# Mutating a helical minibinder against a PEGA domain-containing protein

The surface this binder covers is made mostly of loops, with a few strand residues alongside. It offers small hydrophobic side chains, exposed backbone and some polar and positively charged groups. It belongs to a PEGA domain-containing protein from Eubacteriales, and the binder is a helical miniprotein of 85 residues.

Target sequence: MMTGRFRVRCPGCGNVTDINTDIPCPKCGNTLAPMGAEIKLYRMGSPIGVAIGFGVYIDGQPCGHIGNKETVSYSVPFGTHNVRMTAGMSRKCVDMTLTLTPQAPVGYLKAHIKPGFISNTVVIEPAMPQDMPL

Starting binder sequence: MSEKLLEIIERFPEKLKRFISTDDFKEIINNEMLLKIDFLMLMEDFLFDVEEEYDVSKKEMKELRKAIMKIIKSAVKYYKEKFKQ

The predicted pose of the binder on its target:
Amino acid sequence: MMTGRFRVRCPGCGNVTDINTDIPCPKCGNTLAPMGAEIKLYRMGSPIGVAIGFGVYIDGQPCGHIGNKETVSYSVPFGTHNVRMTAGMSRKCVDMTLTLTPQAPVGYLKAHIKPGFISNTVVIEPAMPQDMPL
Amino acid sequence: MSEKLLEIIERFPEKLKRFISTDDFKEIINNEMLLKIDFLMLMEDFLFDVEEEYDVSKKEMKELRKAIMKIIKSAVKYYKEKFKQ
């Protein structure tokens, strides 16, 4: 069910905003509407990296940042999508690909920071609906 | 130091102030190692934004990093002393 608030990137100007119905882009006026499928992303809590947001890129397009313990729903068309996330400090990129269909229109992902010997890494993994915080 | 660099440097304390006002900060306030890690990550995140917003040379980025590191070291010392109380 495509209810609630969705984060979208305006195709006209690149502005990232949250919508719950069709609206004109606050920055340029292009119509923004939900697109049929949804990526629901949860950034798991961690004491490491709490000072920064993770950059989120969908199909190579910047879609804003996600904060510690934040859950964001992104509106996307059906099909195969690439989700890339970065931690600002390292600029390291981690990719996840998922395919969304009318039979499975919501993709659930969770992300966390994995401490490393040399540097910290963002990890993206498939999730189940019950992994999302209420 | 140029007026451009001074303007940029003055923005970092505001970014730091916003972070230390969060509940996430409260979770790490008692751990010096986590304070150092997250303040350094905050600095790198800030400098990434600076590189995108301003036309700064490699030399200017070094000066910014040096100045911001002094702010971070002072902040770590402050919270280390406050935690001991």

At the start, the binder's first helix places F19 against target V50 and A51. From the second helix, D24 hydrogen-bonds to target N68 and E27 forms a salt bridge with target K69. The third helix runs along the target stretch from P47 to I52 and also reaches M89.

Each trial mutates the parent sequence, meaning the best design so far, and is compared with it. All structures and binding changes here are computational predictions, not laboratory observations.

## Trial 1: F19L

After F19L, the binder is predicted to hold the target more loosely than the parent sequence does. The ring of F19 rests on target V50 and A51, whereas the leucine variant has no reliable placement. Leucine is still hydrophobic, but may cover this patch less well.

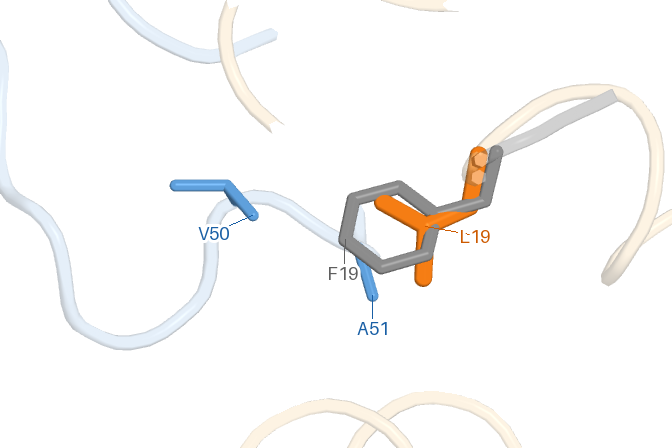
F19L beside target V50 and A51, with the old side chain gray, the new one orange and target residues blue. Dashes in these pictures mark polar contacts in a single prediction; a bond that most other predictions lack is treated as absent in the text.

## Trial 2: E44P/E51F

The E44P/E51F variant is expected to bind more weakly than the parent sequence. In the third helix, E44 lies against target M89, while E51 has no lasting contact. The variant's binding geometry is uncertain. Proline tends to disrupt helices and is the likelier culprit, though neither mutation is tested alone.

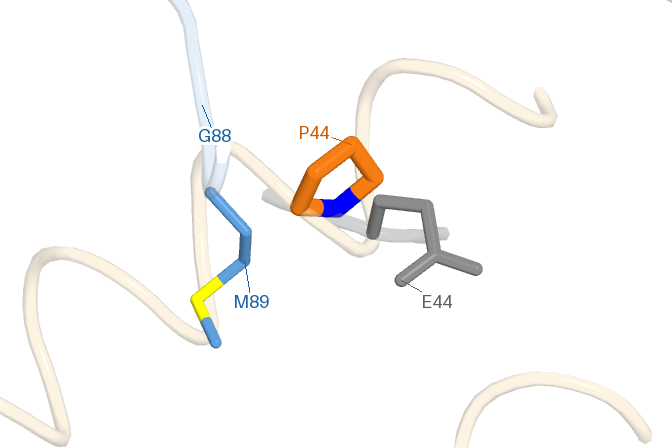
E44P with target G88 and M89.

## Trial 3: F19Y

F19Y makes the modelled binder less sticky toward the target. No dependable bound arrangement emerges. Tyrosine keeps the ring but adds a hydroxyl, which may be awkward to bury near the nonpolar target residues V50 and A51.

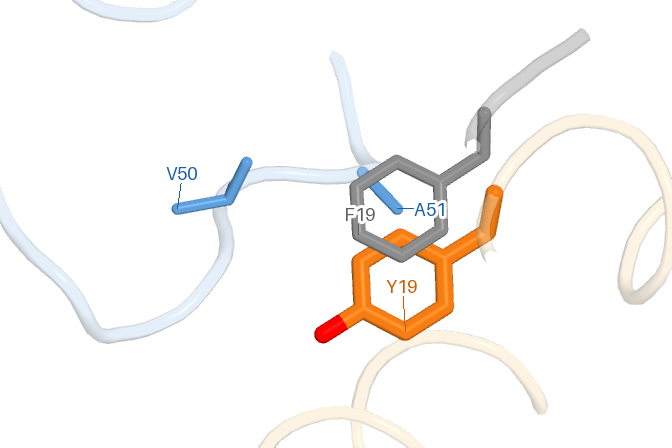
F19Y with target V50 and A51.

## Trial 4: F19H/I28D

F19H/I28D is predicted to weaken binding. F19 normally covers target V50 and A51, and I28, in the second helix, leans on target P47. The new contacts cannot be assigned, but both mutations bring polarity to hydrophobic contacts, so either could contribute.

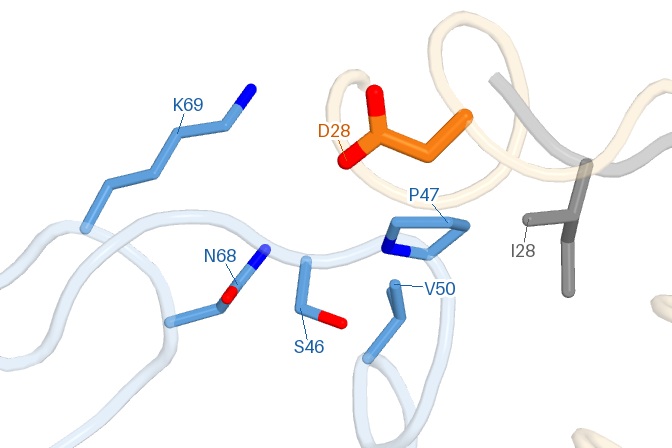
I28D with target S46, P47, V50, N68 and K69.

## Trial 5: F19L/D45F

When F19L/D45F is introduced, the computed complex is weaker. D45, in the third helix, sits against target I52, seemingly a reasonable neighbour for phenylalanine. However, the variant finds no convincing fit, and F19L is already unfavorable alone, so this says little about position 45.

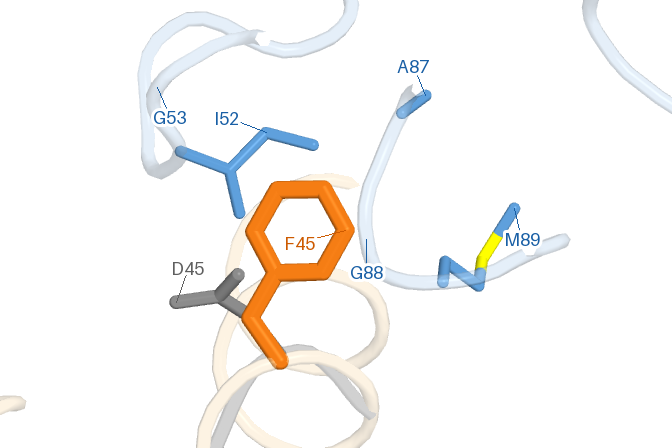
D45F laid onto the parent's pose, with target I52, G53, A87, G88 and M89.

## Trial 6: F19V/D24V

After F19V/D24V, the binder's predicted grip is looser than that of the parent sequence. Both original residues touch target V50, and D24 also hydrogen-bonds to target N68. The variant's position is unresolved, but valine can supply neither a broad ring nor a side-chain hydrogen bond.

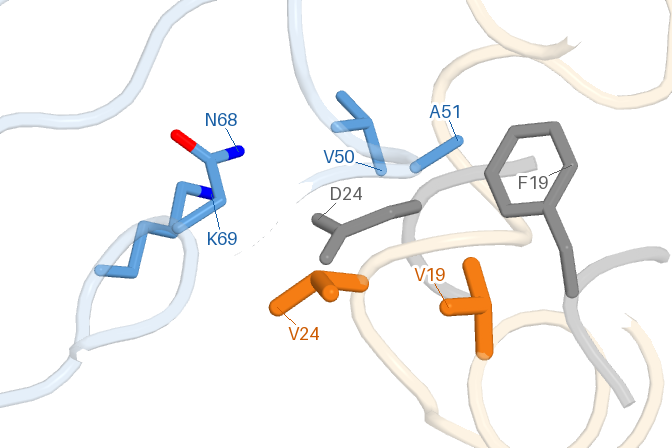
F19V/D24V with target V50, A51, N68 and K69.

## Trial 7: D45S

The D45S variant is expected to bind much more strongly than the parent sequence. Where aspartate lies against target I52, serine only grazes I52, G88 and M89. The gains appear further along the third helix: binder F48 settles against target G88 and S90, and binder E52 forms a salt bridge with target R91.

A plausible reading is that a carboxylate is costly to bury in this largely nonpolar spot, and that removing it lets the helix seat better. The D45S variant becomes the parent sequence.

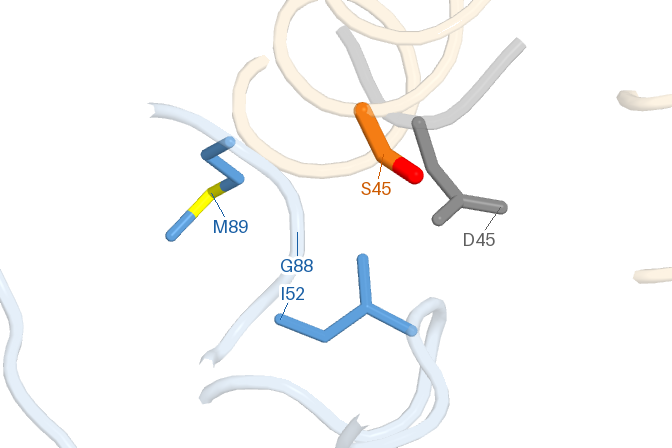
D45S with target I52, G88 and M89.

## Trial 8: N30S

N30S leaves the modelled binder about as sticky as before. Position 30 lies in a binder loop, where neither small polar side chain keeps contact with the target. The parent sequence retains N30.

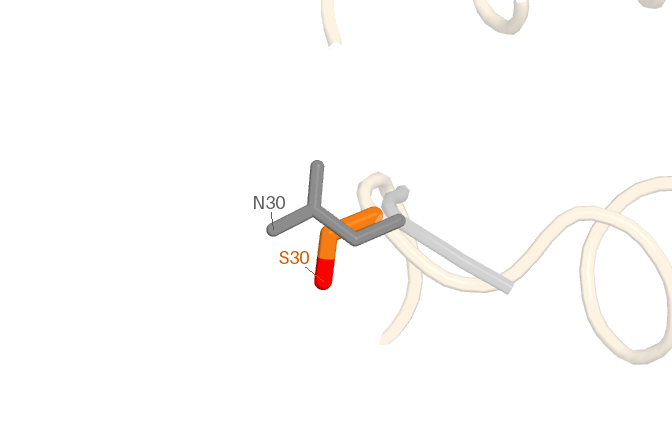
N30S, with no target residue close enough to draw.

## Trial 9: E44D

E44D is predicted to weaken binding sharply. Aspartate still touches target M89 and adds G88, while binder S45 now rests on target I52. However, binder M41 loses target M89, and binder F48 loses G88 and S90. The charge is unchanged, so the shorter side chain probably alters how the third helix meets this loop, at its neighbours' expense.

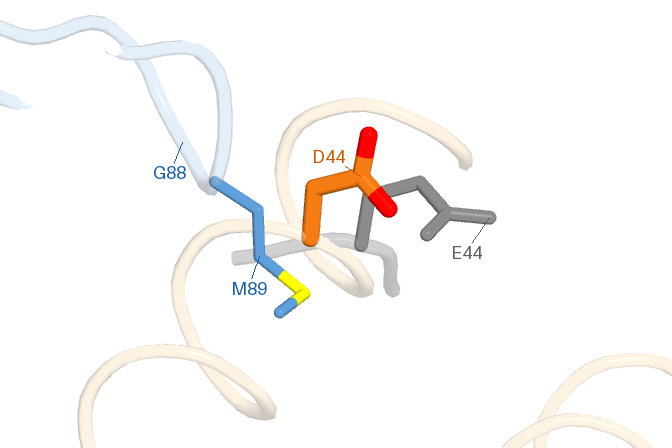
E44D with target G88 and M89.

## Trial 10: S21Q

With S21Q introduced, the computed complex is about as tight as before. Neither serine nor the longer glutamine steadily engages the target from this first-helix position, and the mutation is not kept.

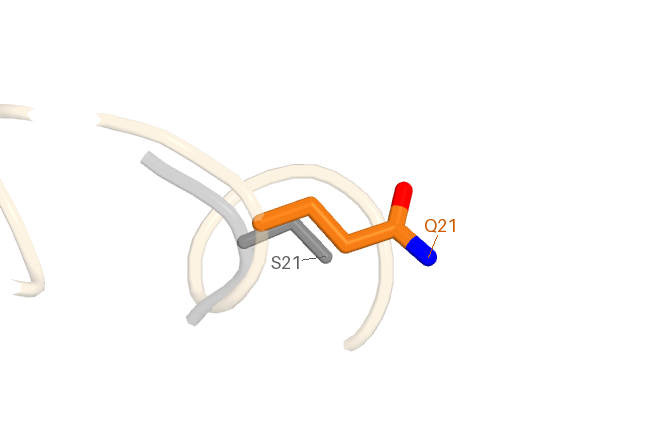
S21Q, with no target residue near enough to show.

## Trial 11: D38L/E52K

After D38L/E52K, the binder is predicted to hold on far more loosely. D38, in the third helix, hydrogen-bonds to the backbone of target G49, V50 and A51, which a leucine side chain cannot do. E52K puts a positive charge where glutamate pairs with target R91. Both could hurt, and the variant yields no trustworthy structure to help separate them.

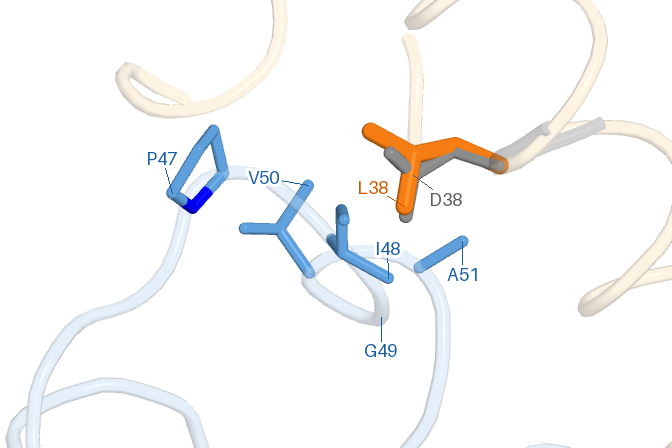
D38L laid onto the parent's pose, with target P47, I48, G49, V50 and A51.

## Trial 12: F19Y/F48W

The F19Y/F48W variant is expected to bind far more weakly than the parent sequence. F48 lies across the target loop from G88 to R91, and where tryptophan would sit is unclear. It may be too bulky, but F19Y is unfavorable by itself, so F48W cannot be singled out.

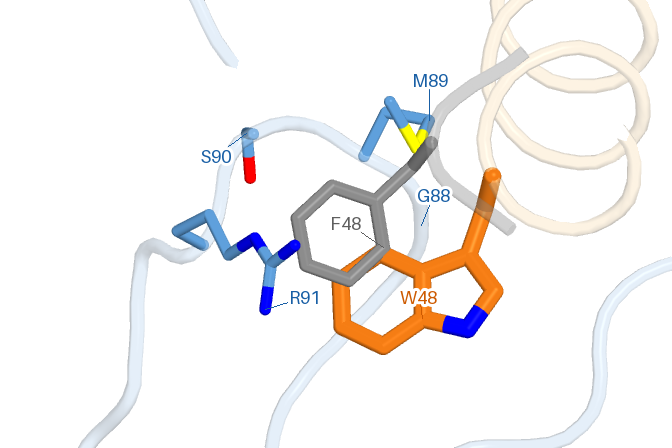
F48W with target G88, M89, S90 and R91.

## Trial 13: E3L

E3L makes the modelled binder neither noticeably more nor less sticky. Near the start of the first helix, neither residue has a stable target contact, which fits the indifference to losing a charge. E3 stays.

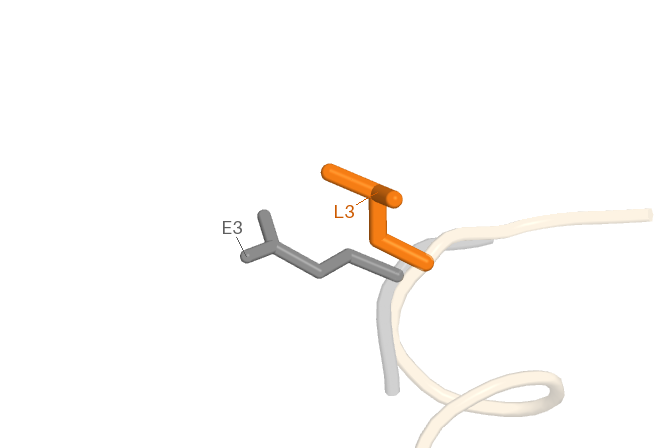
E3L, with no target residue within drawing range.

## Trial 14: F48Y

F48Y is predicted to leave binding essentially unchanged. Tyrosine covers the same target residues as phenylalanine, G88 through R91, so this site seems to accept a hydroxyl more readily than position 19 does. The salt bridge from binder E52 to target R91 disappears, suggesting that it is dispensable here. The parent sequence keeps F48.

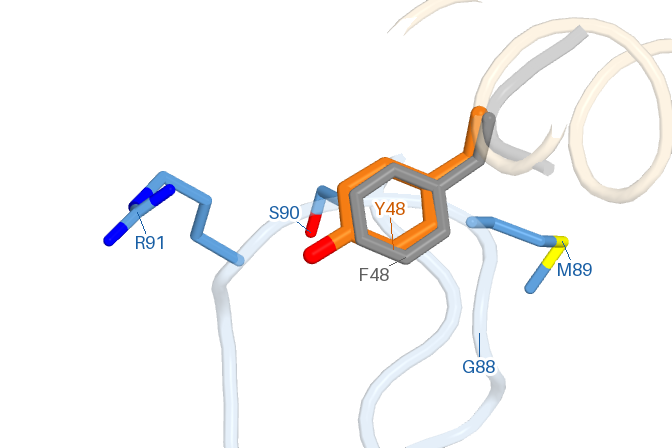
F48Y with target G88, M89, S90 and R91.

## Trial 15: I28F

When I28F is introduced, the predicted strength of the complex is about the same. Isoleucine touches target P47, while phenylalanine also reaches S46, V50 and K69, and binder I37 and M41 gain contact with target I48.

In exchange, binder D38 loses its packing against target G49 and its hydrogen bond to A51, and binder L42 loses A51 too. Gains and losses appear to cancel, and I28 is retained.

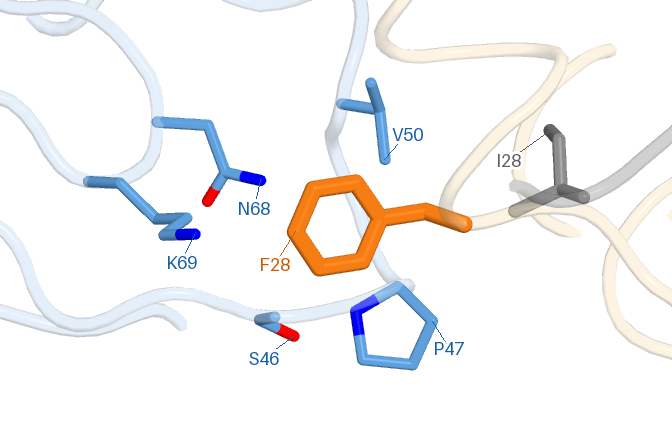
I28F with target S46, P47, V50, N68 and K69.

## Trial 16: D24V

After D24V, the binder's computed hold is much looser than that of the parent sequence. Aspartate touches target V50 and hydrogen-bonds to N68, whereas the valine variant cannot be placed with confidence. Losing that bond is a likely cause, and valine's poor fit in helices may add to it.

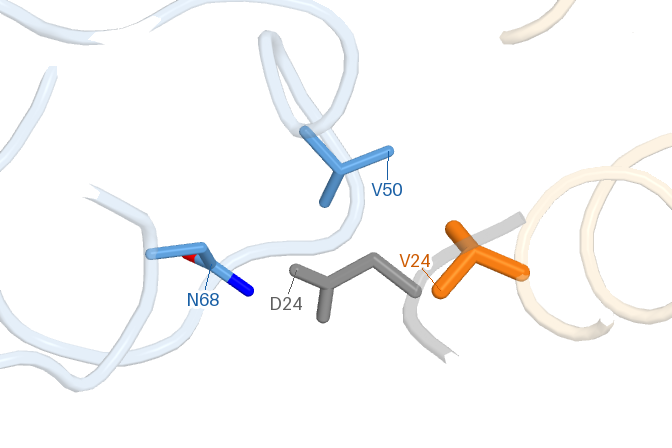
D24V with target V50 and N68.

## Trial 17: D38E/S45R

The D38E/S45R variant is expected to bind on par with the parent sequence. Glutamate preserves the hydrogen bonds to the backbone of target G49, V50 and A51. Arginine reaches further than serine, lying against target I52 and G88 and hydrogen-bonding to H65 and the G53 backbone. Meanwhile, binder L34 loses target P47.

Position 45 can therefore take a large residue, at least alongside E38, which suggests that the trouble with D45 is charge more than size. Neither mutation is carried forward.

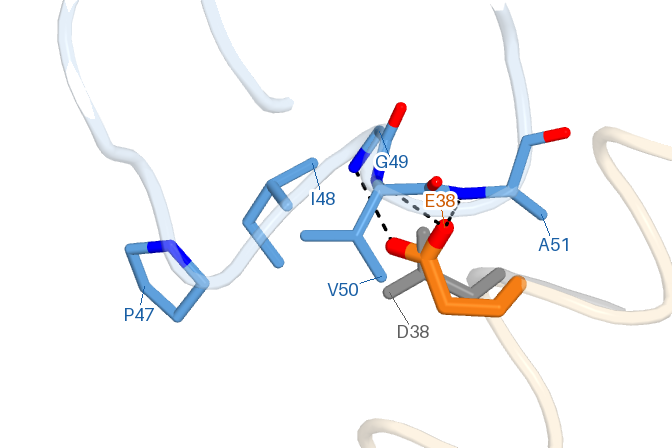
D38E with target P47, I48, G49, V50 and A51.

## Trial 18: D24L/F48L

D24L/F48L is predicted to weaken binding greatly. It removes the hydrogen-bonding partner of target N68 and the ring covering target G88 through R91, and no clear binding mode remains. Leucine suits helices, so the result is consistent with a need for polarity at position 24, although F48L may share the blame.

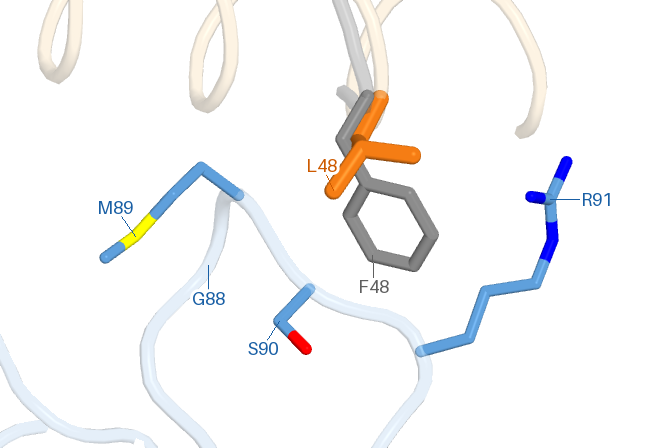
F48L with target G88, M89, S90 and R91.

## Trial 19: D38N/L40K

When D38N/L40K is introduced, the modelled complex is tighter. Asparagine keeps the hydrogen bonds to the backbone of target G49, V50 and A51 and adds one to that of P47, though it no longer packs against G49. Unlike a carboxylate, its amide can donate a hydrogen bond to a backbone carbonyl.

Position 40, also in the third helix, has no steady target contact as leucine or lysine. The contacts point toward N38, but no variant isolates either mutation. Both are carried forward.

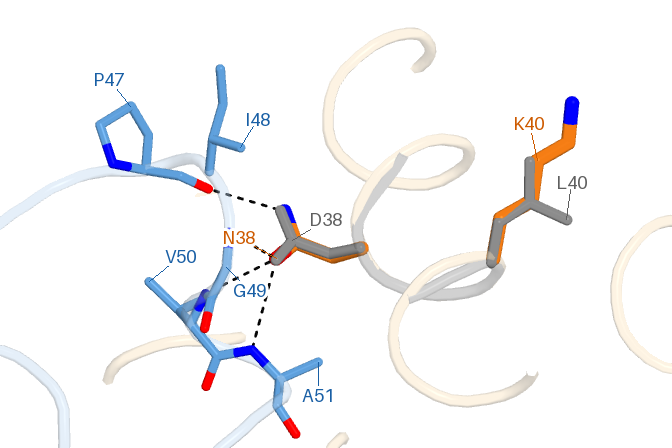
D38N/L40K with target P47, I48, G49, V50 and A51.

## The resulting design

The best design overall carries D38N/L40K/D45S and is predicted to bind far more strongly than the starting binder.

Final binder sequence: MSEKLLEIIERFPEKLKRFISTDDFKEIINNEMLLKINFKMLMESFLFDVEEEYDVSKKEMKELRKAIMKIIKSAVKYYKEKFKQ

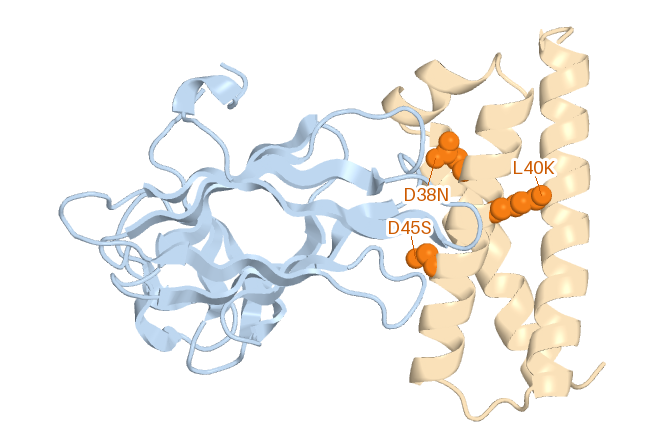
The whole final complex, with the target pale blue, the binder pale orange and the side chains that differ from the start as orange spheres.

## What this target wants from a binder

The predictions favor a binder that hydrogen-bonds to the target backbone from P47 to A51 and surrounds it with hydrophobic side chains. At binder position 38, aspartate, glutamate and asparagine all make such bonds, with asparagine present in the best design. Binder L34, M41, L42 and F19 provide the nonpolar surroundings, and phenylalanine at 19 fares better than leucine or tyrosine. Nearby, the predictions favor keeping D24 for target N68. Binder E27 pairs with target K69, though its importance is untested.

Against the target loop from G88 to R91, the favored binder residues are glutamate at 44 and phenylalanine or tyrosine at 48. Serine is strongly preferred to aspartate at 45, and arginine is tolerated there together with E38.

The predictions argue against aspartate at 44 or 45, against replacing F19, and against hydrophobic residues at 24 and probably 38. Single mutations away from the interface make little computed difference, and extra contacts appear to offer little when they displace existing ones.